Side-chain replacements in a minibinder against a 4'-phosphopantetheinyl transferase

The target is a 4'-phosphopantetheinyl transferase superfamily protein from the Telluria group: MSEGRAGCRDQTLLWLLDAGAISCAALDAYTAWLGEGERQRCARFVRAGRRRQFIAGRALLRLALGRLLDLAPRDIVLRERPGLAPALDTPAPEGVGFSISHSGPWVACAASTVSQLGLDIERIDAGRDLLALAEQALGPEDVAELRALAGQARVDAFHRMWCLHEARFKLGSASAADYVFAQPGLALALSASRPLTPAPPPLVVTLGELAAG

The starting design is a 92-residue minibinder: MDLGLDLDDPEEVAEISELLAATAARFAAHTGARAERLRVRAQLATIRRRLLKARIDIGGSSPEAHRRLREFERRHRRLKRGFDRVDSQYPR

The site has two main parts. The binder's opening loop and first helix meet a basic stretch of the target, where Arg44, Arg47 and Arg50 flank Phe45 and Val46, and the loop also reaches the target's His102. The binder's second helix lies across the target's hydrophobic Leu133, Trp162 and Phe169, beside the acidic Asp120, Glu122 and Glu166.

Every effect described here comes from comparing how a model rates predicted interfaces, so structures and outcomes alike are computed, not measured. Each round alters the reference, the best design so far, and is judged against it.

Round 1 makes A45Q in the second helix, where Ala45 rests against the target's Phe169. By the model, the variant is about as likely to bind as the start. Gln45 meets the same ring and finds no new partner, so its extra length seems to add little.

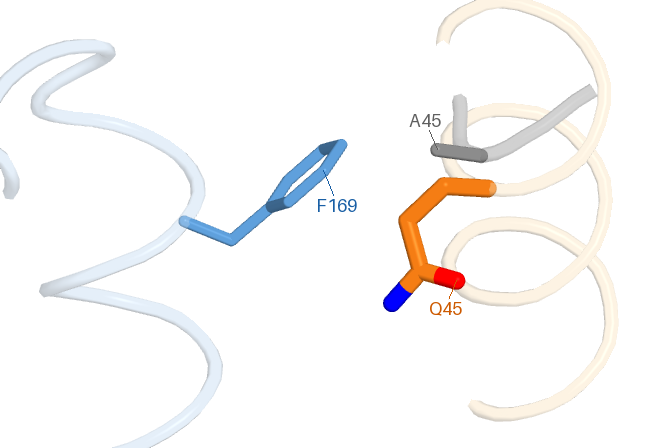
A45Q beside the target's Phe169, with the old side chain gray, the new one orange and target residues blue. Only one of the repeated predictions is pictured each time, with dashes for its possible hydrogen bonds; some don't hold up in repeat predictions, and the text doesn't count them.

Round 2 combines M1D, I56F and R67A. Met1 touches the target's Leu84 and Ala85, Ile56 lies against its Arg128, Leu133 and Trp162, and Arg67 has no lasting partner. The predicted chance of binding hardly moves. Asp1 pairs with the target's Arg41, Arg50 and Arg58, and Phe56 also reaches its Glu122 and Phe158, but binder positions 1, 45 and 49 lose hydrophobic contacts. Gains and losses may cancel.

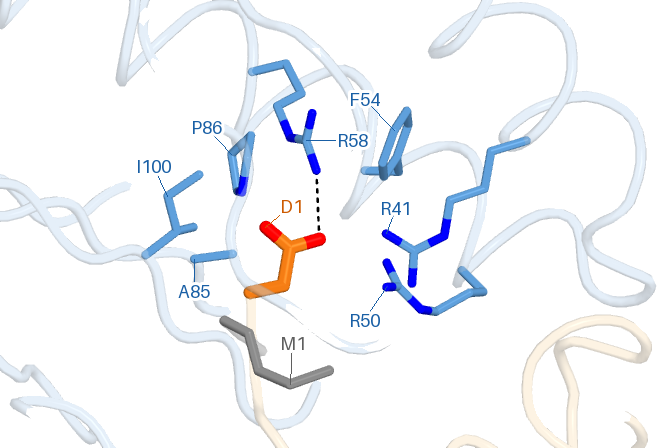
M1D among the target's Arg41, Arg50, Arg58 and Ala85.

Round 3 brings R49M, I56L and D57N. Arg49 lies on the target's Trp162 and Phe169 and pairs with its Glu166, while Ile56 and Asp57 both engage its Arg128. The model finds this variant less likely to bind. The binder shifts, Met49 settles near the target's Ala137 and His165, Leu56 loses its Trp162 contact, and Asn57 only grazes Arg128. No single replacement can be blamed.

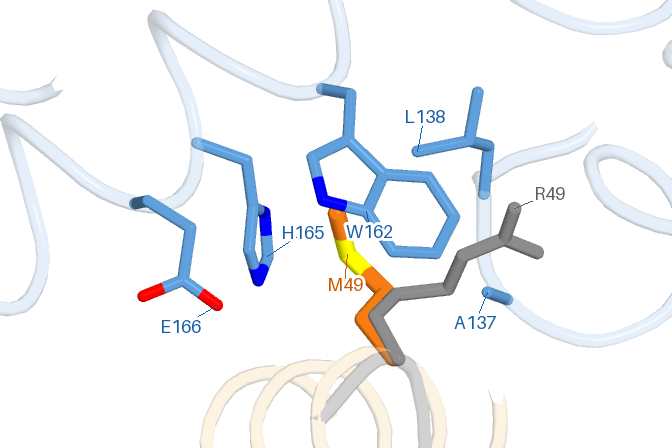
R49M near the target's Ala137, Trp162 and His165, with the old binder laid onto the new pose.

In round 4, D2N replaces a loop aspartate that forms a salt bridge with the target's Arg50 and a hydrogen bond with its His102. Binding becomes less likely in the model. Asn2 keeps the hydrogen bond but loses the salt bridge. Since the two side chains are similar in size, the missing charge is the probable cause.

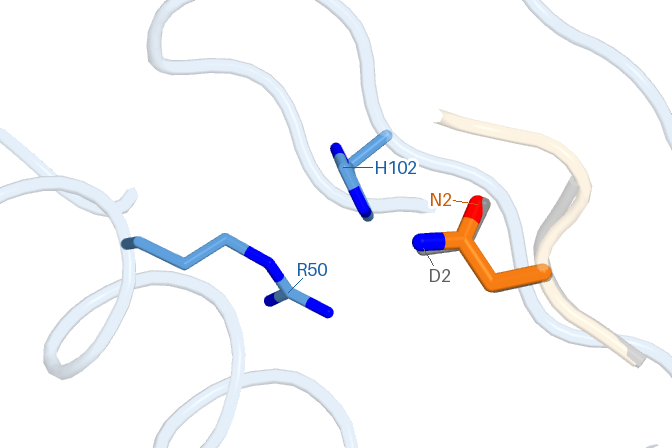
D2N with the target's Arg50 and His102.

Round 5 tries L3Y, A45Y and R49S, at three positions that all touch the target's Phe169. The variant is far less likely to bind, by the model, which cannot place it reliably. Two bulky rings and the loss of a long side chain could disrupt the fit around Phe169, though there are no trustworthy contacts to confirm it.

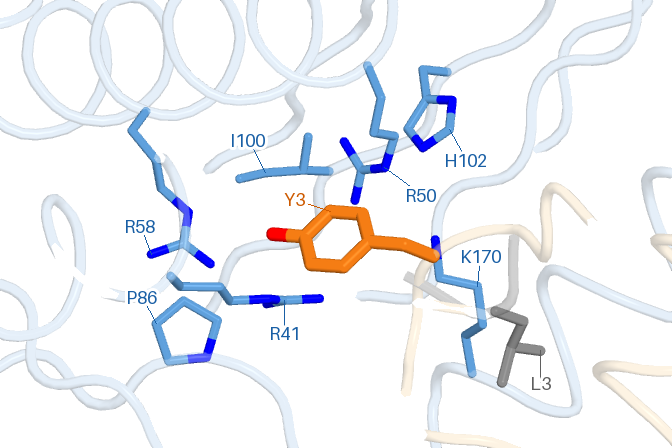
L3Y laid onto the earlier pose, near the target's Ile100, His102 and Lys170.

Round 6 makes D8W, A45V and L52Y. Asp8 brushes the target's Arg47, Ala45 meets its Phe169, and Leu52 nestles among its Gln136, Ala137 and Trp162. The modelled likelihood of binding drops sharply, and no dependable arrangement emerges. Tyrosine may be too large for the leucine's space, but the other replacements could contribute.

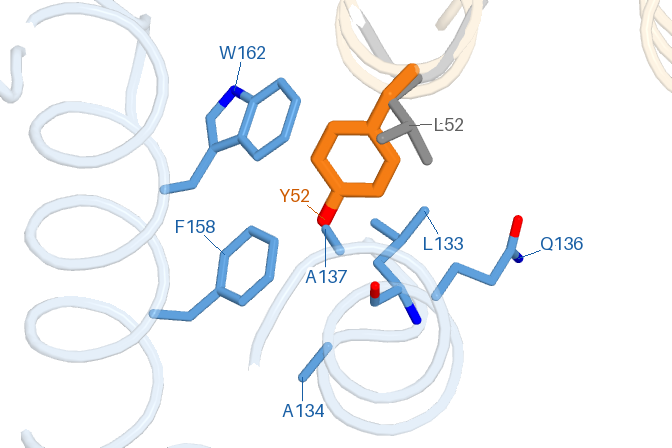
L52Y laid onto the earlier pose, by the target's Gln136, Ala137 and Trp162.

Round 7 tests K53R, where Lys53 bridges the target's Asp120 and Glu122 and leans on its Trp162. This leaves the design less likely to bind, by the model. Arg53 keeps both salt bridges but loses the tryptophan contact, suggesting that lysine's slimmer shape matters along with its charge.

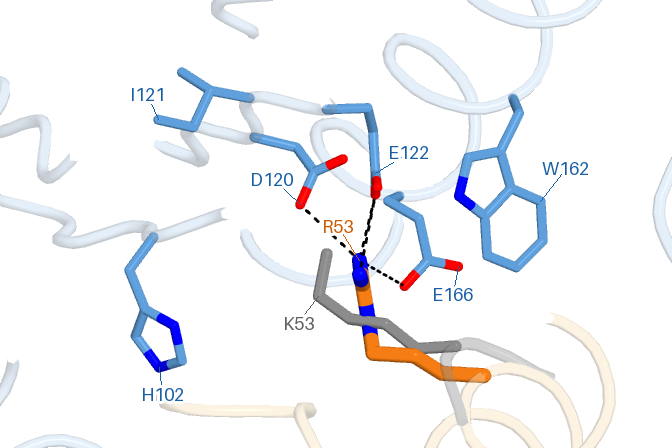
K53R with the target's Asp120, Glu122 and Trp162.

Round 8 reverses a charge with R49E, removing the arginine that pairs with the target's Glu166 and covers its Trp162 and Phe169. The model rates the variant more likely to bind, and it becomes the reference. Glu49 hydrogen-bonds to the target's His165 and lies against that ring and Phe169. The histidine contact apparently outweighs having Glu166 nearby as a like charge, so an existing salt bridge need not be the best use of a position.

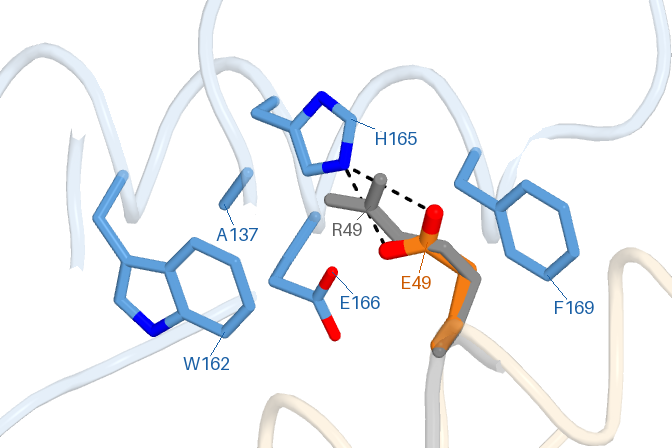
R49E with the target's His165, Glu166 and Phe169.

Round 9 returns to the alanine beside the target's Phe169 with A45D. The predicted likelihood of binding is essentially unchanged, and the reference stays. Asp45 touches the same ring, as glutamine did, so the position appears tolerant of modest polar side chains.

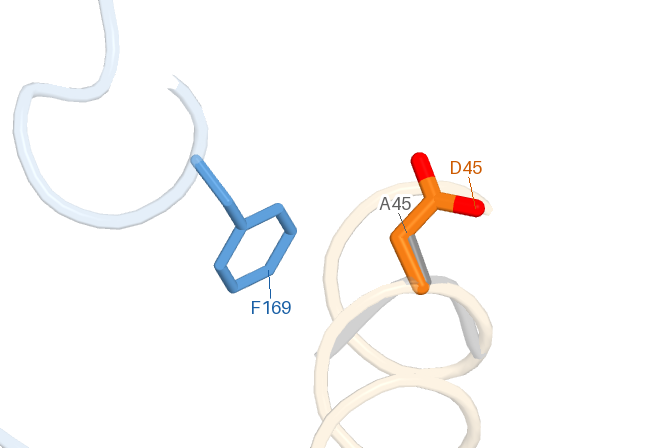
A45D beside the target's Phe169.

Round 10 makes E11G near the start of the first helix, where Glu11 forms a salt bridge with the target's Arg44. Binding is more likely, by the model, and Gly11 joins Glu49 in the reference. Glycine itself makes little contact, but the binder's Asp9 now lies against the target's Val46 and Arg47 and hydrogen-bonds to the Arg47 backbone. Removing the side chain probably lets the two loops sit closer.

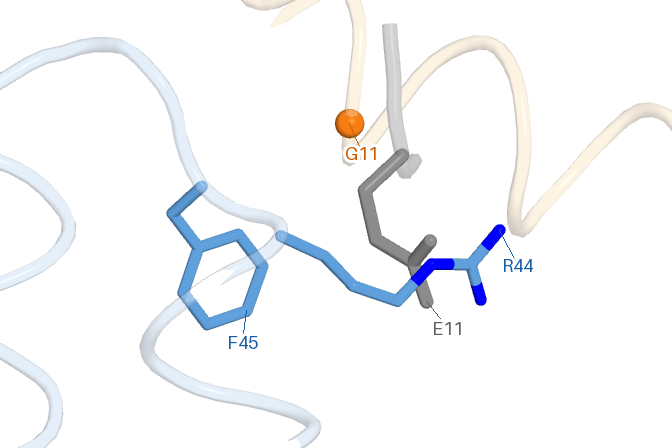
E11G with the target's Arg44 and Phe45.

In round 11, D9Y replaces that aspartate, which contacts the target's Phe45 and bonds to the backbone of its Val46 and Arg47. The model makes binding far less likely. Tyr9 retains only a contact with Arg47. A small carboxylate can accept hydrogen bonds from neighbouring backbone amides, an arrangement that a large ring presumably cannot reproduce.

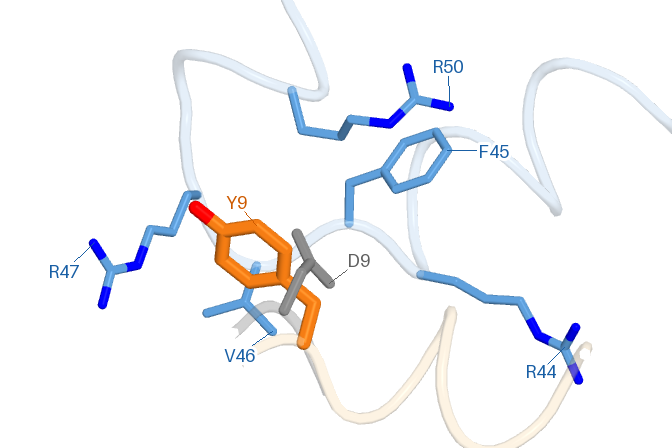
D9Y against the target's Phe45, Val46 and Arg47.

Round 12 combines D2T, D9L and E49L, replacing hydrogen-bond partners of the target's His102, Val46–Arg47 backbone and His165, respectively. The result is much less likely to bind in the model, and its placement is uncertain. Losing several polar anchors is a plausible reason, with position 9 a suspect after round 11.

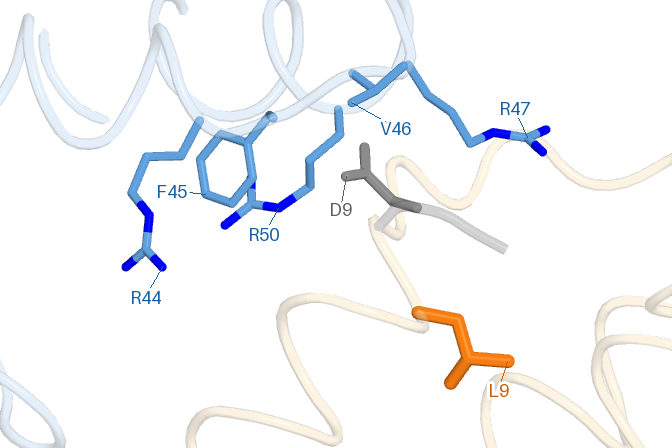
D9L laid onto the earlier pose, by the target's Phe45, Val46 and Arg47.

Round 13 makes M1G, L3E and E49L. Met1 touches the target's Leu84 and Ala85, Leu3 its Phe169 and Lys170, and Glu49 its His165. Predicted binding becomes far less likely. The binder moves, with Glu3 turning to the target's Ser103 and Gly104, Leu49 touching its His165 without a hydrogen bond, and Lys53 parting from its Asp120. An acid at hydrophobic position 3 may displace the loop, though that effect is not isolated.

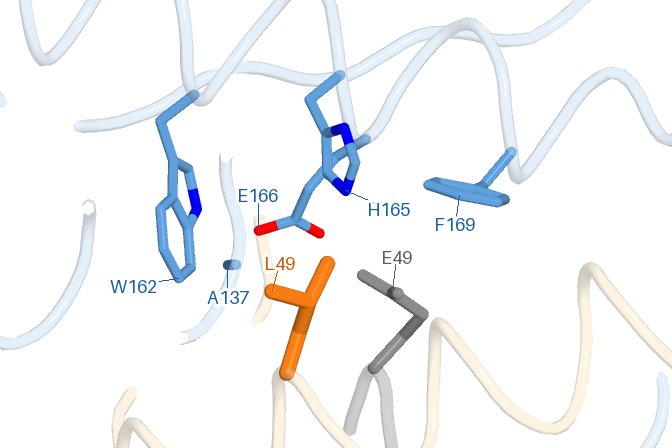
E49L among the target's Ala137, Trp162, His165 and Glu166.

Round 14 brings E12D, L19F and D57N. Glu12 engages the target's Phe45 and Arg50, Leu19 skims its Gly83, and Asp57 pairs with its Arg128 while close to the like-charged Glu122. By the model this design is more likely to bind, and all three replacements enter the reference. Asp12 keeps the same partners, Phe19 rests on Gly83, and Asn57 hydrogen-bonds to both Glu122 and Arg128. The binder's Gly11 also gains a backbone hydrogen bond with the target's Arg44. Reduced repulsion and closer packing could both help, but the credit cannot be divided, and D57N was also part of the setback in round 3.

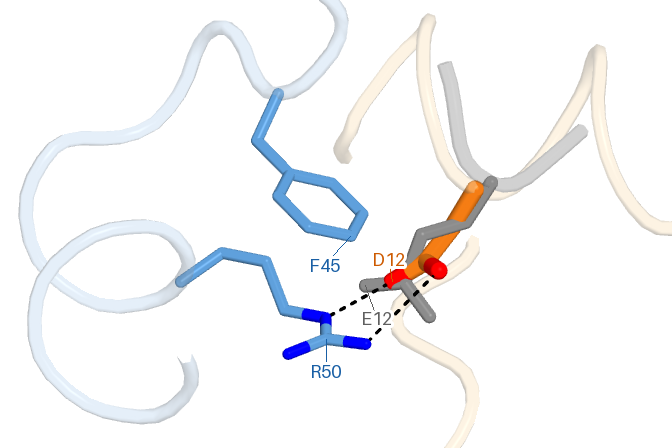
E12D with the target's Phe45 and Arg50.

Round 15 tries G11S at the glycine whose backbone now bonds to that of the target's Arg44. The computed likelihood of binding falls. Ser11 presses against the target's Arg44 and Phe45 without that bond, and the binder's Asp9 loses touch with the target's Arg50. Even a small side chain seems to obstruct the close approach.

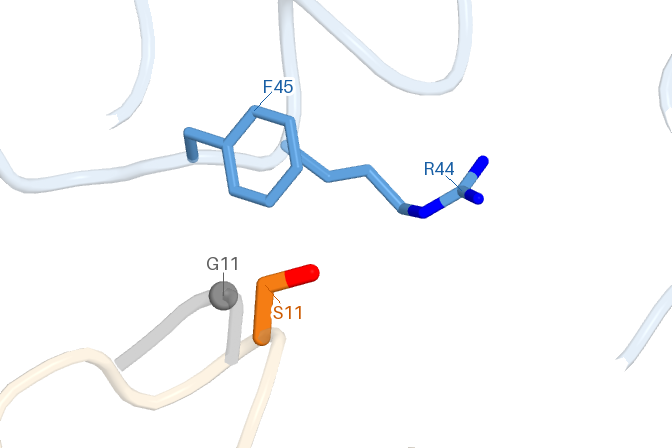
G11S beside the target's Arg44 and Phe45.

Round 16 makes D2W, K53F and I56D. Asp2 bonds to the target's His102, Lys53 pairs with its Asp120 and Glu122, and Ile56 sits among its Leu133, Phe158 and Trp162. The model judges binding far less likely and settles on no clear pose. Each replacement could be costly, since two rings displace charged contacts and an acid faces a largely hydrophobic patch.

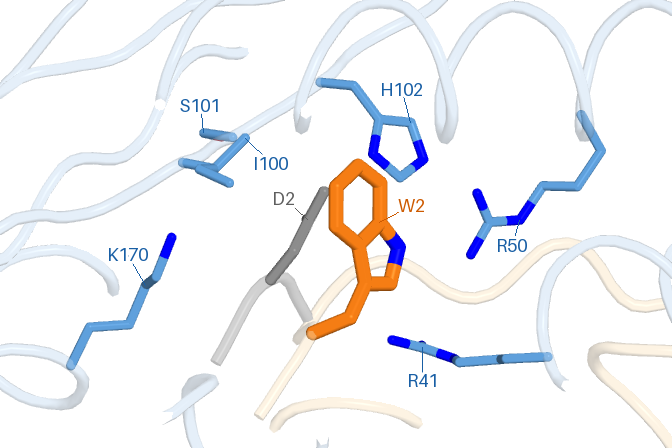
D2W laid onto the earlier pose, near the target's Ile100, Ser101 and His102.

In round 17, R48Y replaces an arginine that hydrogen-bonds to the backbone of the target's Gln136. The variant is about as likely to bind as the reference, by the model, and is not carried forward. Tyr48 bonds to the same backbone, suggesting that positive charge is dispensable here.

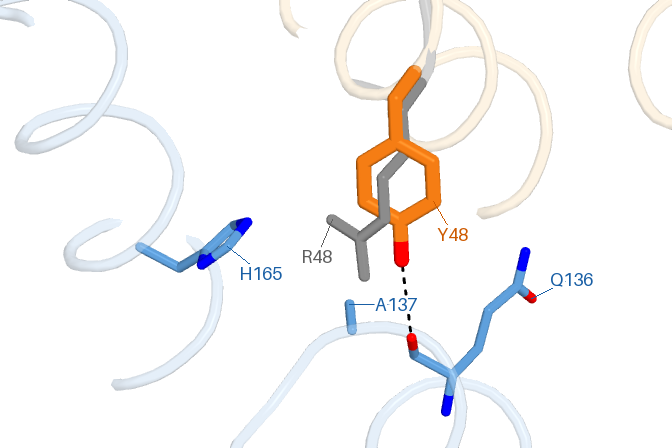
R48Y with the target's Gln136, Ala137 and His165.

Round 18 combines E18Q, K53H and I56N. Glu18 pairs with the target's Arg44, Lys53 with its Asp120 and Glu122, and Ile56 covers the patch around its Leu133. Binding is much less likely in the model, with no reliable pose to inspect. Lost salt bridges and a polar amide on hydrophobic surface are reasonable, but inseparable, explanations.

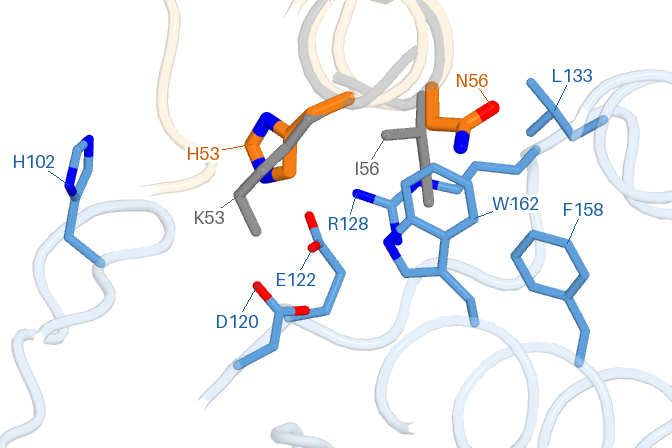
I56N and K53H laid onto the earlier pose, near the target's Asp120, Glu122, Leu133 and Trp162.

The best design is that of round 14, which carries E11G, E12D, L19F, R49E and D57N and is far more likely to bind than the start, by the model: MDLGLDLDDPGDVAEISEFLAATAARFAAHTGARAERLRVRAQLATIRERLLKARINIGGSSPEAHRRLREFERRHRRLKRGFDRVDSQYPR

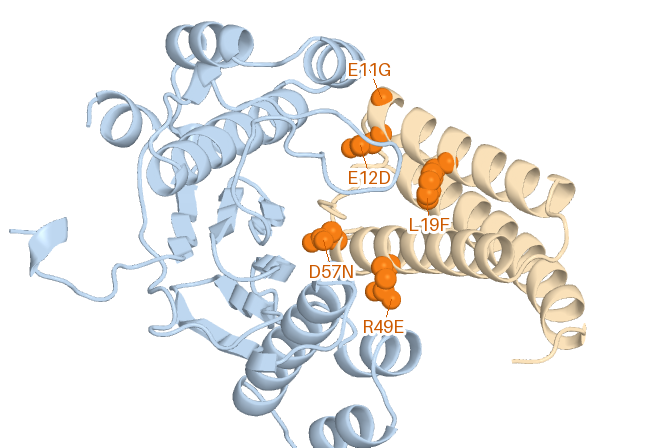
The whole final complex, with the target pale blue, the binder pale orange and side chains that differ from the start as orange spheres.

Along the target's basic stretch, the predictions favor small acidic residues and room for a close backbone approach. That means binder Asp9 against the target's Val46–Arg47 backbone, Gly11 beside its Arg44, an acid at position 12 for its Arg50, and Asp2 by its His102. On the second helix they favor Glu49 for the target's His165, Lys53 for its Asp120 and Glu122, and hydrophobic side chains at 52 and 56 around its Trp162. Support for those last two positions, and for the binder's Leu3, Asp12, Phe19 and Asn57, rests on contacts and combined replacements only.

Binder position 45 accepts glutamine or aspartate, and 48 accepts tyrosine, with no predicted gain. The predictions argue against neutralizing position 2, putting a bulky residue at 9, adding a side chain at 11, making 56 polar, or exchanging the lysine at 53, even for arginine.